Designing a minibinder against an Ignavibacteria cytochrome c domain protein

The binder covers a surface with three parts: a hydrophobic helix at the target's amino terminus, the acidic, polar stretch that follows it, and a long loop rich in proline. The target is a Cytochrome C Planctomycete-type domain-containing protein from unclassified Ignavibacteria, and the sequence used may be one domain of it.

Target sequence: MKKIFPLLLLLFYAGCDDTTTNIDDEIIPDSNVSYSKHIQPVFDAKCVNCHGAGTTEAGLDLTTWAGTTADPSIVSRGEPDNSKLVWTTEYPSRAGFPQMPPTDSPYLPFTTNQLKGLKTWIAEGAINN

The binder has 89 residues, arranged in two lysine-rich helices.

Starting sequence: DWIFFKLIIKLIKLMKEFKKYLKSFKTLNKRIKNLKKKIKKAKKKKKKKKRKKEIIELKLYKKWRKKIKKKLIKLLKKIIKTIKKILKA

Computed backbone of the complex, before any changes:
């Protein structure tokens, strides 16, 4: 009896934060895509858990523009179709490339808008905007 | 009670993970619902090529939803097991 009370409080507390904005509902424009407003928030929601502070899987840090663009094979400026970041985030990923986010993770693939937005940002020069 | 607090910490971690998968499950159901609407609209407009691409995408999202549902069930079982241990301790 006495141990049920703290358990019930924990369950009530864990149920409180159901109102957060879903990044998949945000719309990325067809041109003039902003890294800080449009791209980084998608990485923050889906990627930085494994590609961020304290954990940089494959040596890739997606918490900053500098980390994102450090390797030209991952982000090839002006060339979205030659960028590994695009290949691995397509659903399904291109043959020979691992699916990102991984299929055993809680994170969903990029939406069509998010992938188009990523490609557009890269095509526009992958600038820090 | 060290064992009791360890079980509480484990329960918190399991519930956080369950919430992540549940958020994704809800989002995926919304994506599937919207994609079914697009397929129906493409059928009415006789856009055969667009409709084929959307049907393939729907199949992939349903496969992903099945994986997430399996993970949710597994996590729920672990949560229930942890709660039972807490009540016995």
């Amino acid at each position: 009896m006495k141990k049920i009370f703290p358990l019930l409080l924990l369950l009530f507390y864990a149920g409180c934060d159901d109102t957060t904005t879903n990044i998949d509902d945000e719309i990325i424009p067809d041109s003039n895509v902003s890294y800080s407003k449009h791209i980084q928030p998608v990485f923050d929601a889906k990627c930085v858990n494994c590609h961020g502070a304290g954990t940089t899987e494959a040596g890739l840090d997606l918490t900053t523009w500098a980390g994102t663009t450090a390797d030209p094979s991952i982000v090839s400026r002006g060339e979205p179709d030659n960028s590994k970041l695009v290949w691995t985030t397509e659903y399904p990923s291109r043959a020979g490339f691992p699916q990102m986010p991984p299929t055993d993770s809680p994170y969903l693939p990029f939406t069509t808008n998010q992938l188009k937005g990523l490609k557009t940002w890269i095509a526009e020069g992958a600038i820090n905007n | 009670d060290w064992i009791f607090f360890k079980l509480i910490i484990k329960l918190i971690k399991l519930m956080k993970e369950f919430k992540k998968y549940l958020k994704s499950f809800k989002t995926l159901n919304k994506r599937i619902k919207n994609l079914k609407k697009k397929i129906k609209k493409a059928k009415k407009k006789k856009k055969k090529k667009k409709r084929k691409k959307e049907i393939i995408e729907l199949k992939l999202y349903k496969k992903w939803r099945k994986k997430i549902k399996k993970k949710l069930i597994k996590l729920l079982k672990k949560i229930i097991k942890t709660i039972k241990k807490i009540l016995k301790a």

Nothing here has been measured; all structures and effects on binding are a model's predictions.

At the start, the binder's first helix runs from target L10 and L11 past target D17 and D24, also touching the long loop at P106 and L108. Its second helix meets that loop around target Y91, T103 and P109. Each mutant is compared with the reference, the best design so far, which is initially the starting sequence. Substitutions are always in the binder, and residues belong to the binder unless marked as the target's.

1. The mutant has K to R at position 19, K to M at position 20 and I to E at position 83. The predicted effect is neutral, so the reference stays. In the reference, K19 forms a salt bridge with target D17 and hydrogen-bonds to the backbone of target A14, K20 rests on target P106, and I83 grazes target L7. The mutant cannot be placed reliably, so contacts do not explain the tie.

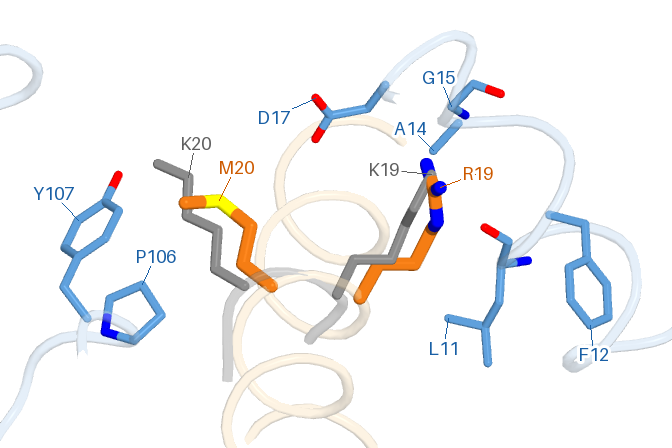
K to R at position 19 and K to M at position 20 near target A14, D17 and P106, with old side chains gray, new ones orange and target residues blue. Only one of the repeated predictions is pictured each time, with dashes for its possible hydrogen bonds; only those that persist from model to model count as bonds in the text.

2. E to Q at position 57, Y to F at position 61 and A to G at position 89 leave the prediction about level and are not kept. Q57 gains a hydrogen bond to the backbone of target Y91, and F61 touches target P109 as well as Y91, while position 89 loses its backbone bond to target K3. Gains and losses may cancel.

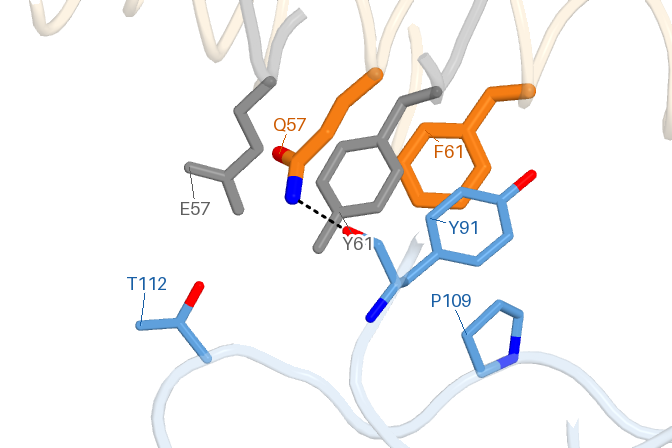
Y to F at position 61 and E to Q at position 57, with target Y91, P109 and T112.

3. W to Y at position 64 has no appreciable predicted effect, and the reference stands. The tryptophan, on the second helix, lies against target Y91, T103, L108 and P109. Tyrosine keeps target T103 and P109 and hydrogen-bonds to the backbone of target P101, which plausibly makes up for its smaller ring.

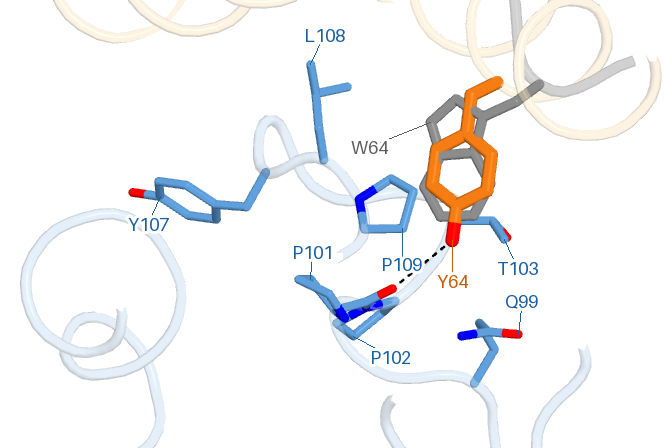
W to Y at position 64, with target P101, T103, L108 and P109.

4. For Y to N at position 21, the predicted effect is negative, and the mutant is dropped. Y21 reaches from the first helix to lie on target S105 and P106 and hydrogen-bond to the backbone of target D104. Asparagine is probably too short to do both, though the mutant's placement is uncertain.

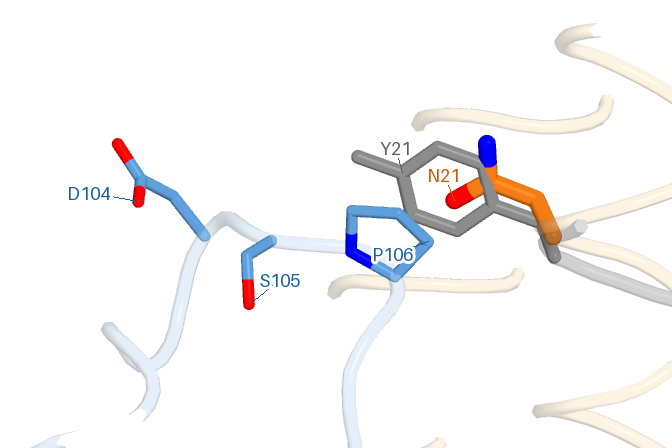
Y to N at position 21, with target D104, S105 and P106.

5. L to F at position 28 has a negative predicted effect, so leucine stays. L28 sits against target L108. A rigid, bulkier ring may fit there poorly despite being hydrophobic, but there is no dependable model of the complex to confirm this.

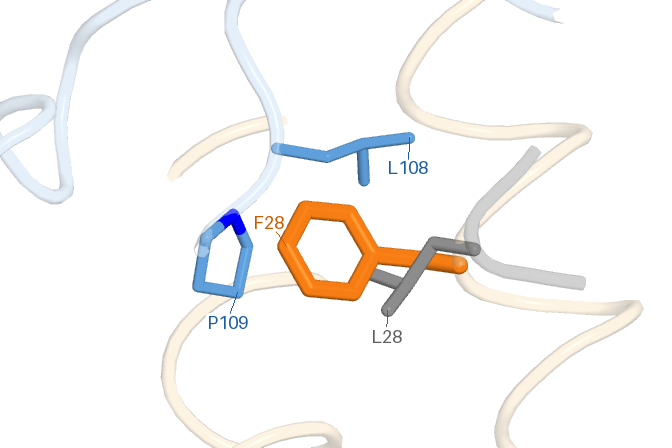
L to F at position 28, with target L108 and P109.

6. This mutant combines F to L at position 4, L to K at position 28 and L to F at position 87. The predicted effect is negative, and none is kept. In the reference, F4 touches target K3, L28 touches target L108, and L87 skims target I4 and L7. Putting a charge beside target L108 could be costly, but the new arrangement is unresolved and no substitution is isolated.

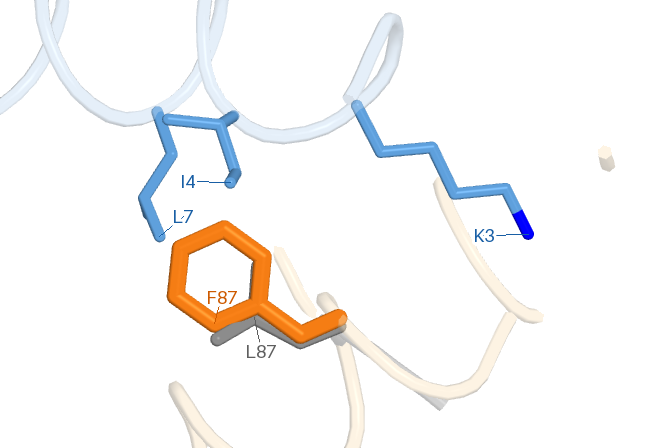
L to F at position 87, laid onto the earlier design's pose, with target K3, I4 and L7.

7. R to Y at position 31, K to E at position 53 and W to Y at position 64 have a strongly positive predicted effect, and the mutant becomes the reference. R31 has a salt bridge with target D24 but also sits near the like charge of target K46. The uncharged Y31 lies against target D24 and hydrogen-bonds to both it and target N22. Y64 bonds to the backbone of target P101 and touches target Q99, T103 and P109, while position 53 has no lasting contact before or after. L60 and Y61 also gain contact with target P109. Because Y64 alone is neutral in mutant 3, the gain seems to need at least one of its companions. Relief of repulsion at position 31 is one possible reason.

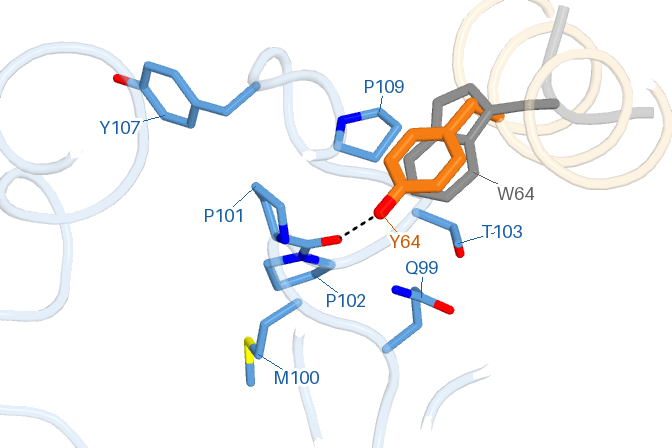
W to Y at position 64, with target Q99, P101, T103 and P109.

8. With K to R at position 23 and T to I at position 27, the predicted effect is positive, and both are carried forward. Position 23 trades a hydrogen bond to target T20 for one to the backbone of target T21. Position 27 stays against target L108, where isoleucine is probably a better hydrophobic partner than threonine. Either substitution could be responsible.

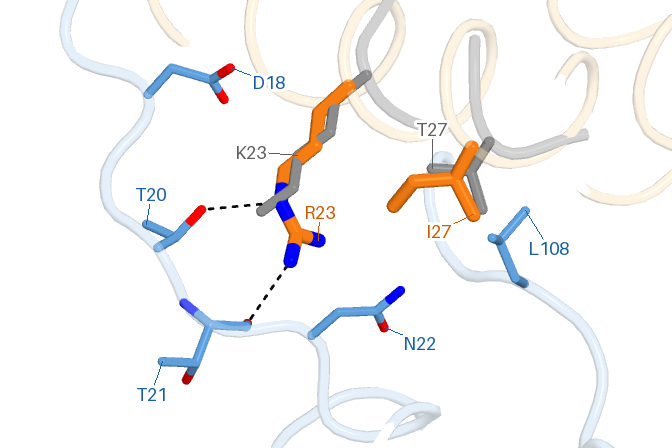
K to R at position 23 and T to I at position 27, with target T20, T21 and L108.

9. The substitutions are F to W at position 4, Y to S at position 31 and I to F at position 68. Their predicted effect is negative, leaving the reference unchanged. Neither ring at position 4 holds a steady contact, and F68 gains packing against target P106 and L108. The short S31 loses the tyrosine's bonds to target N22 and D24, and L60 and Y61 lose target P109. These losses may outweigh the new packing.

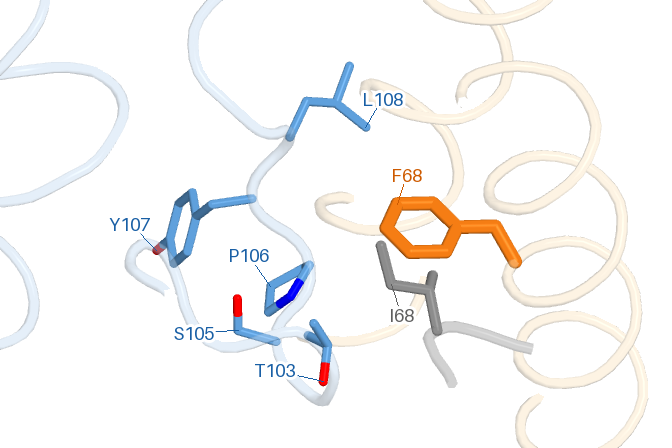
I to F at position 68, with target T103, S105, P106 and L108.

10. L to W at position 60 and Y to F at position 64 give a large negative predicted effect and are discarded. In the reference, L60 fits against target Y91 and P109, and Y64 bonds to the backbone of target P101. Phenylalanine lacks the hydroxyl for that bond, and tryptophan may crowd the loop. Both explanations are tentative, since the mutant has no reliable placement.

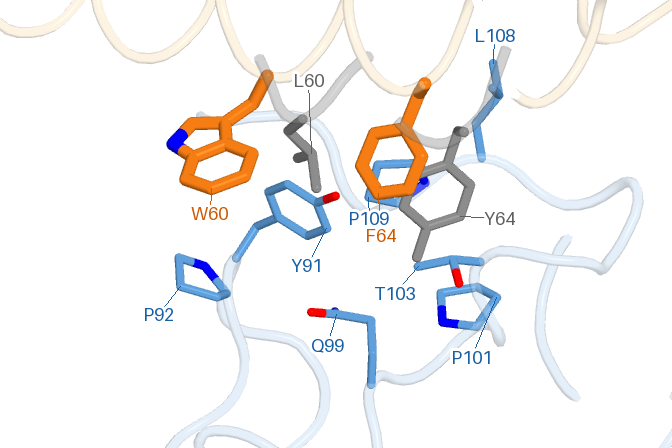
Y to F at position 64 and L to W at position 60, with target Y91, P101 and P109.

11. K to D at position 59 is positive in its predicted effect and joins the reference. The lysine only brushes target Y91, whereas aspartate hydrogen-bonds to it. A carboxylate is a good acceptor for a tyrosine hydroxyl, which likely contributes to the gain. Nearby, K63 leaves target T103 and also bonds to target Y91.

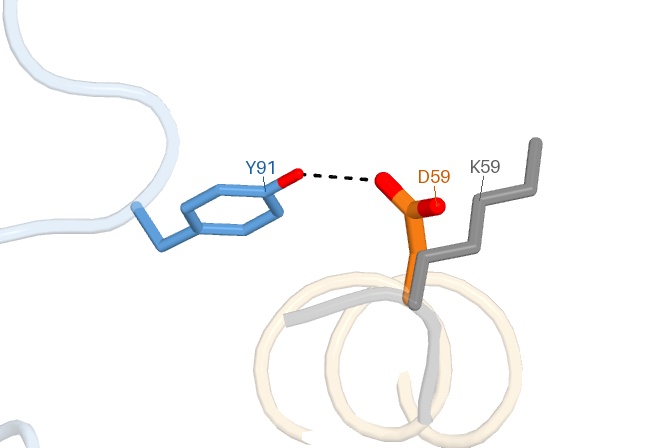
K to D at position 59, with target Y91.

12. The predicted effect of S to A at position 24 is neutral, and serine is retained. S24 hydrogen-bonds to the backbone of target P106 and touches target L108, while alanine simply nestles against both. Nonpolar contact from a small side chain can apparently replace this bond.

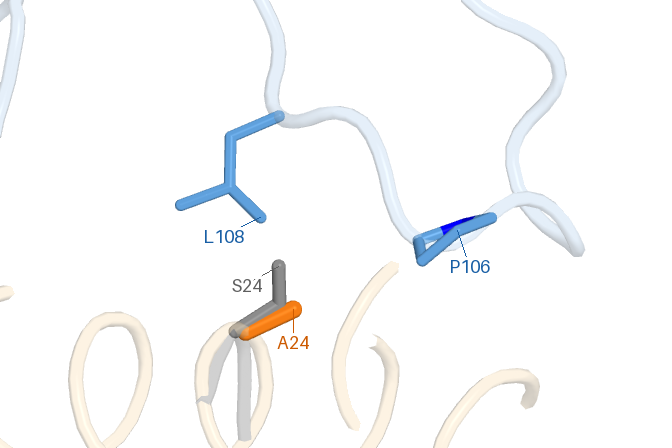
S to A at position 24, with target P106 and L108.

13. Pairing I to M at position 12 with K to Y at position 67 has a strongly negative predicted effect, and neither is kept. M12 loses the isoleucine's contact with target L10. K67 lies on target T103 and D104, whereas Y67 lies on target D104 and S105 and bonds to the backbone of target D104. Y21 loses its own bond to that backbone, so the tyrosines may compete, although the loss at position 12 could matter as much.

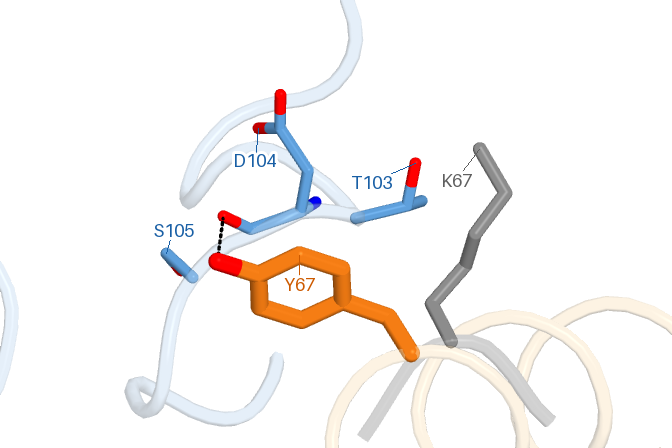
K to Y at position 67, with target T103, D104 and S105.

14. This mutant carries L to Y at position 28, K to Y at position 71 and I to E at position 86. The predicted effect is negative, and it is set aside. Y28 keeps target L108 and adds target P109, but S24 loses target L108. Position 71 gives up its faint touch on target D104, and position 86 remains marginal near target K3. As in mutant 5, a ring at position 28 may disturb the local fit.

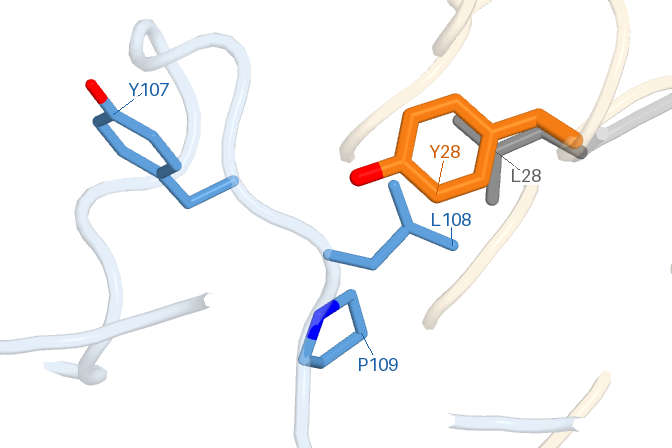
L to Y at position 28, with target Y107, L108 and P109.

15. Y to L at position 21 produces a large negative predicted effect, so tyrosine stays. Leucine still touches target P106 but loses target S105 and the bond to the backbone of target D104. Together with the asparagine in mutant 4, this suggests that the site favors a long ring with a polar tip.

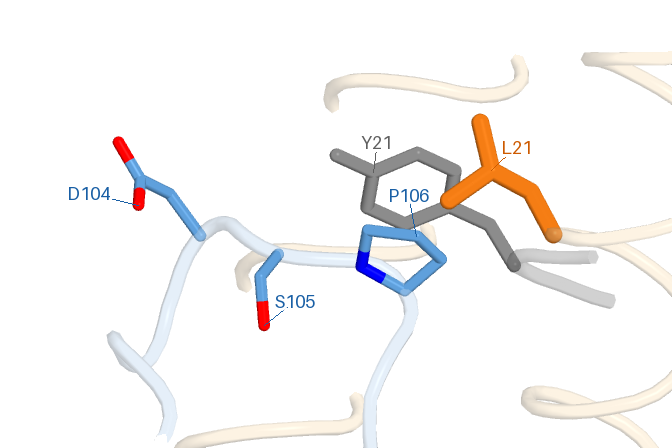
Y to L at position 21, with target D104, S105 and P106.

16. For L to M at position 60, K to G at position 67 and K to Q at position 71, the predicted effect is positive, and all three enter the reference. M60 keeps the leucine's partners, target Y91 and P109. G67 largely withdraws from target T103 and D104, while Q71 settles against target D104. D59 adds packing with target Y91, and K63 trades its bond there for contact with target T103. Flexible methionine and less bulk at position 67 may seat the helix better, but their shares cannot be separated.

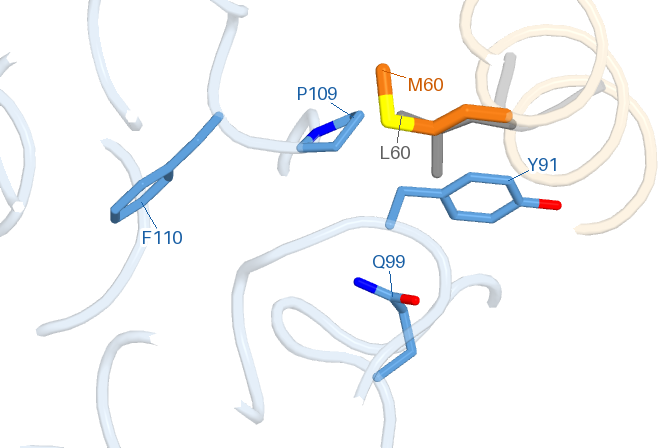
L to M at position 60, with target Y91, Q99, P109 and F110.

17. Y to E at position 61 has a strongly negative predicted effect and is rejected. The tyrosine lies against target P109, and aromatic rings generally pair well with proline. Glutamate would put a charge beside that nonpolar surface, a plausible penalty, though the model cannot position this mutant with confidence.

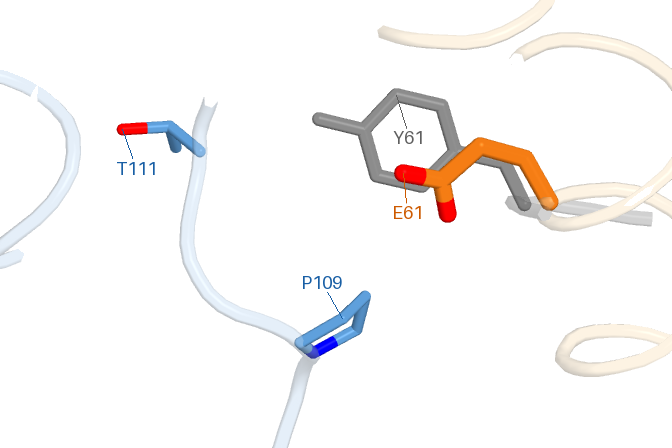
Y to E at position 61, laid onto the earlier design's pose, with target P109 and T111.

The best design overall is mutant 16, which accumulates the substitutions of mutants 7, 8, 11 and 16. It is predicted to be far better than the start, and its interface is modelled with confidence.

Final sequence: DWIFFKLIIKLIKLMKEFKKYLRSFKILNKYIKNLKKKIKKAKKKKKKKKRKEEIIELDMYKKYRKGIKKQLIKLLKKIIKTIKKILKA

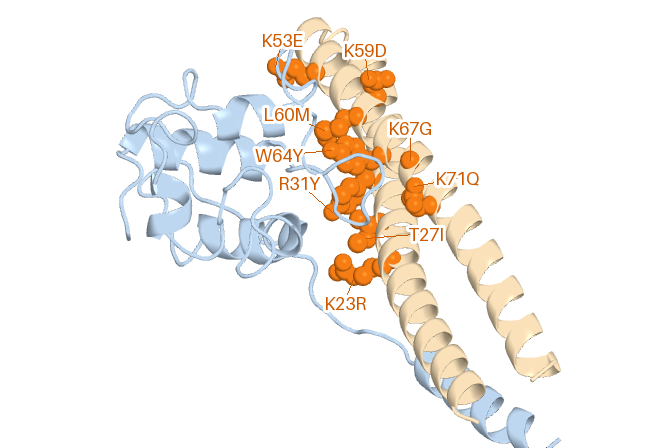
The whole final complex, with the target pale blue, the binder pale orange and side chains that differ from the start as orange spheres.

The predictions favor a binder that covers the target's proline-rich loop with rings and moderately sized hydrophobic side chains. The clearest cases are Y21, on target D104 to P106, and an aromatic ring at position 61, on target P109. Target L108 appears best served by aliphatic residues at positions 27 and 28, with either serine or alanine at 24. Around target Y91, the predictions favor aspartate at 59 and accommodate leucine or methionine at 60.

The favored designs also use tyrosines that both pack and hydrogen-bond, Y31 at target N22 and D24 and Y64 at target P101, though their support comes from combined substitutions. I12 and M15 cover the target's hydrophobic helix. The predictions argue against shortening Y21 or putting glutamate at 61, and against a ring at 28. Less certainly, they disfavor lysine at 28, serine at 31, tryptophan at 60 paired with phenylalanine at 64, and tyrosine at 67 paired with methionine at 12.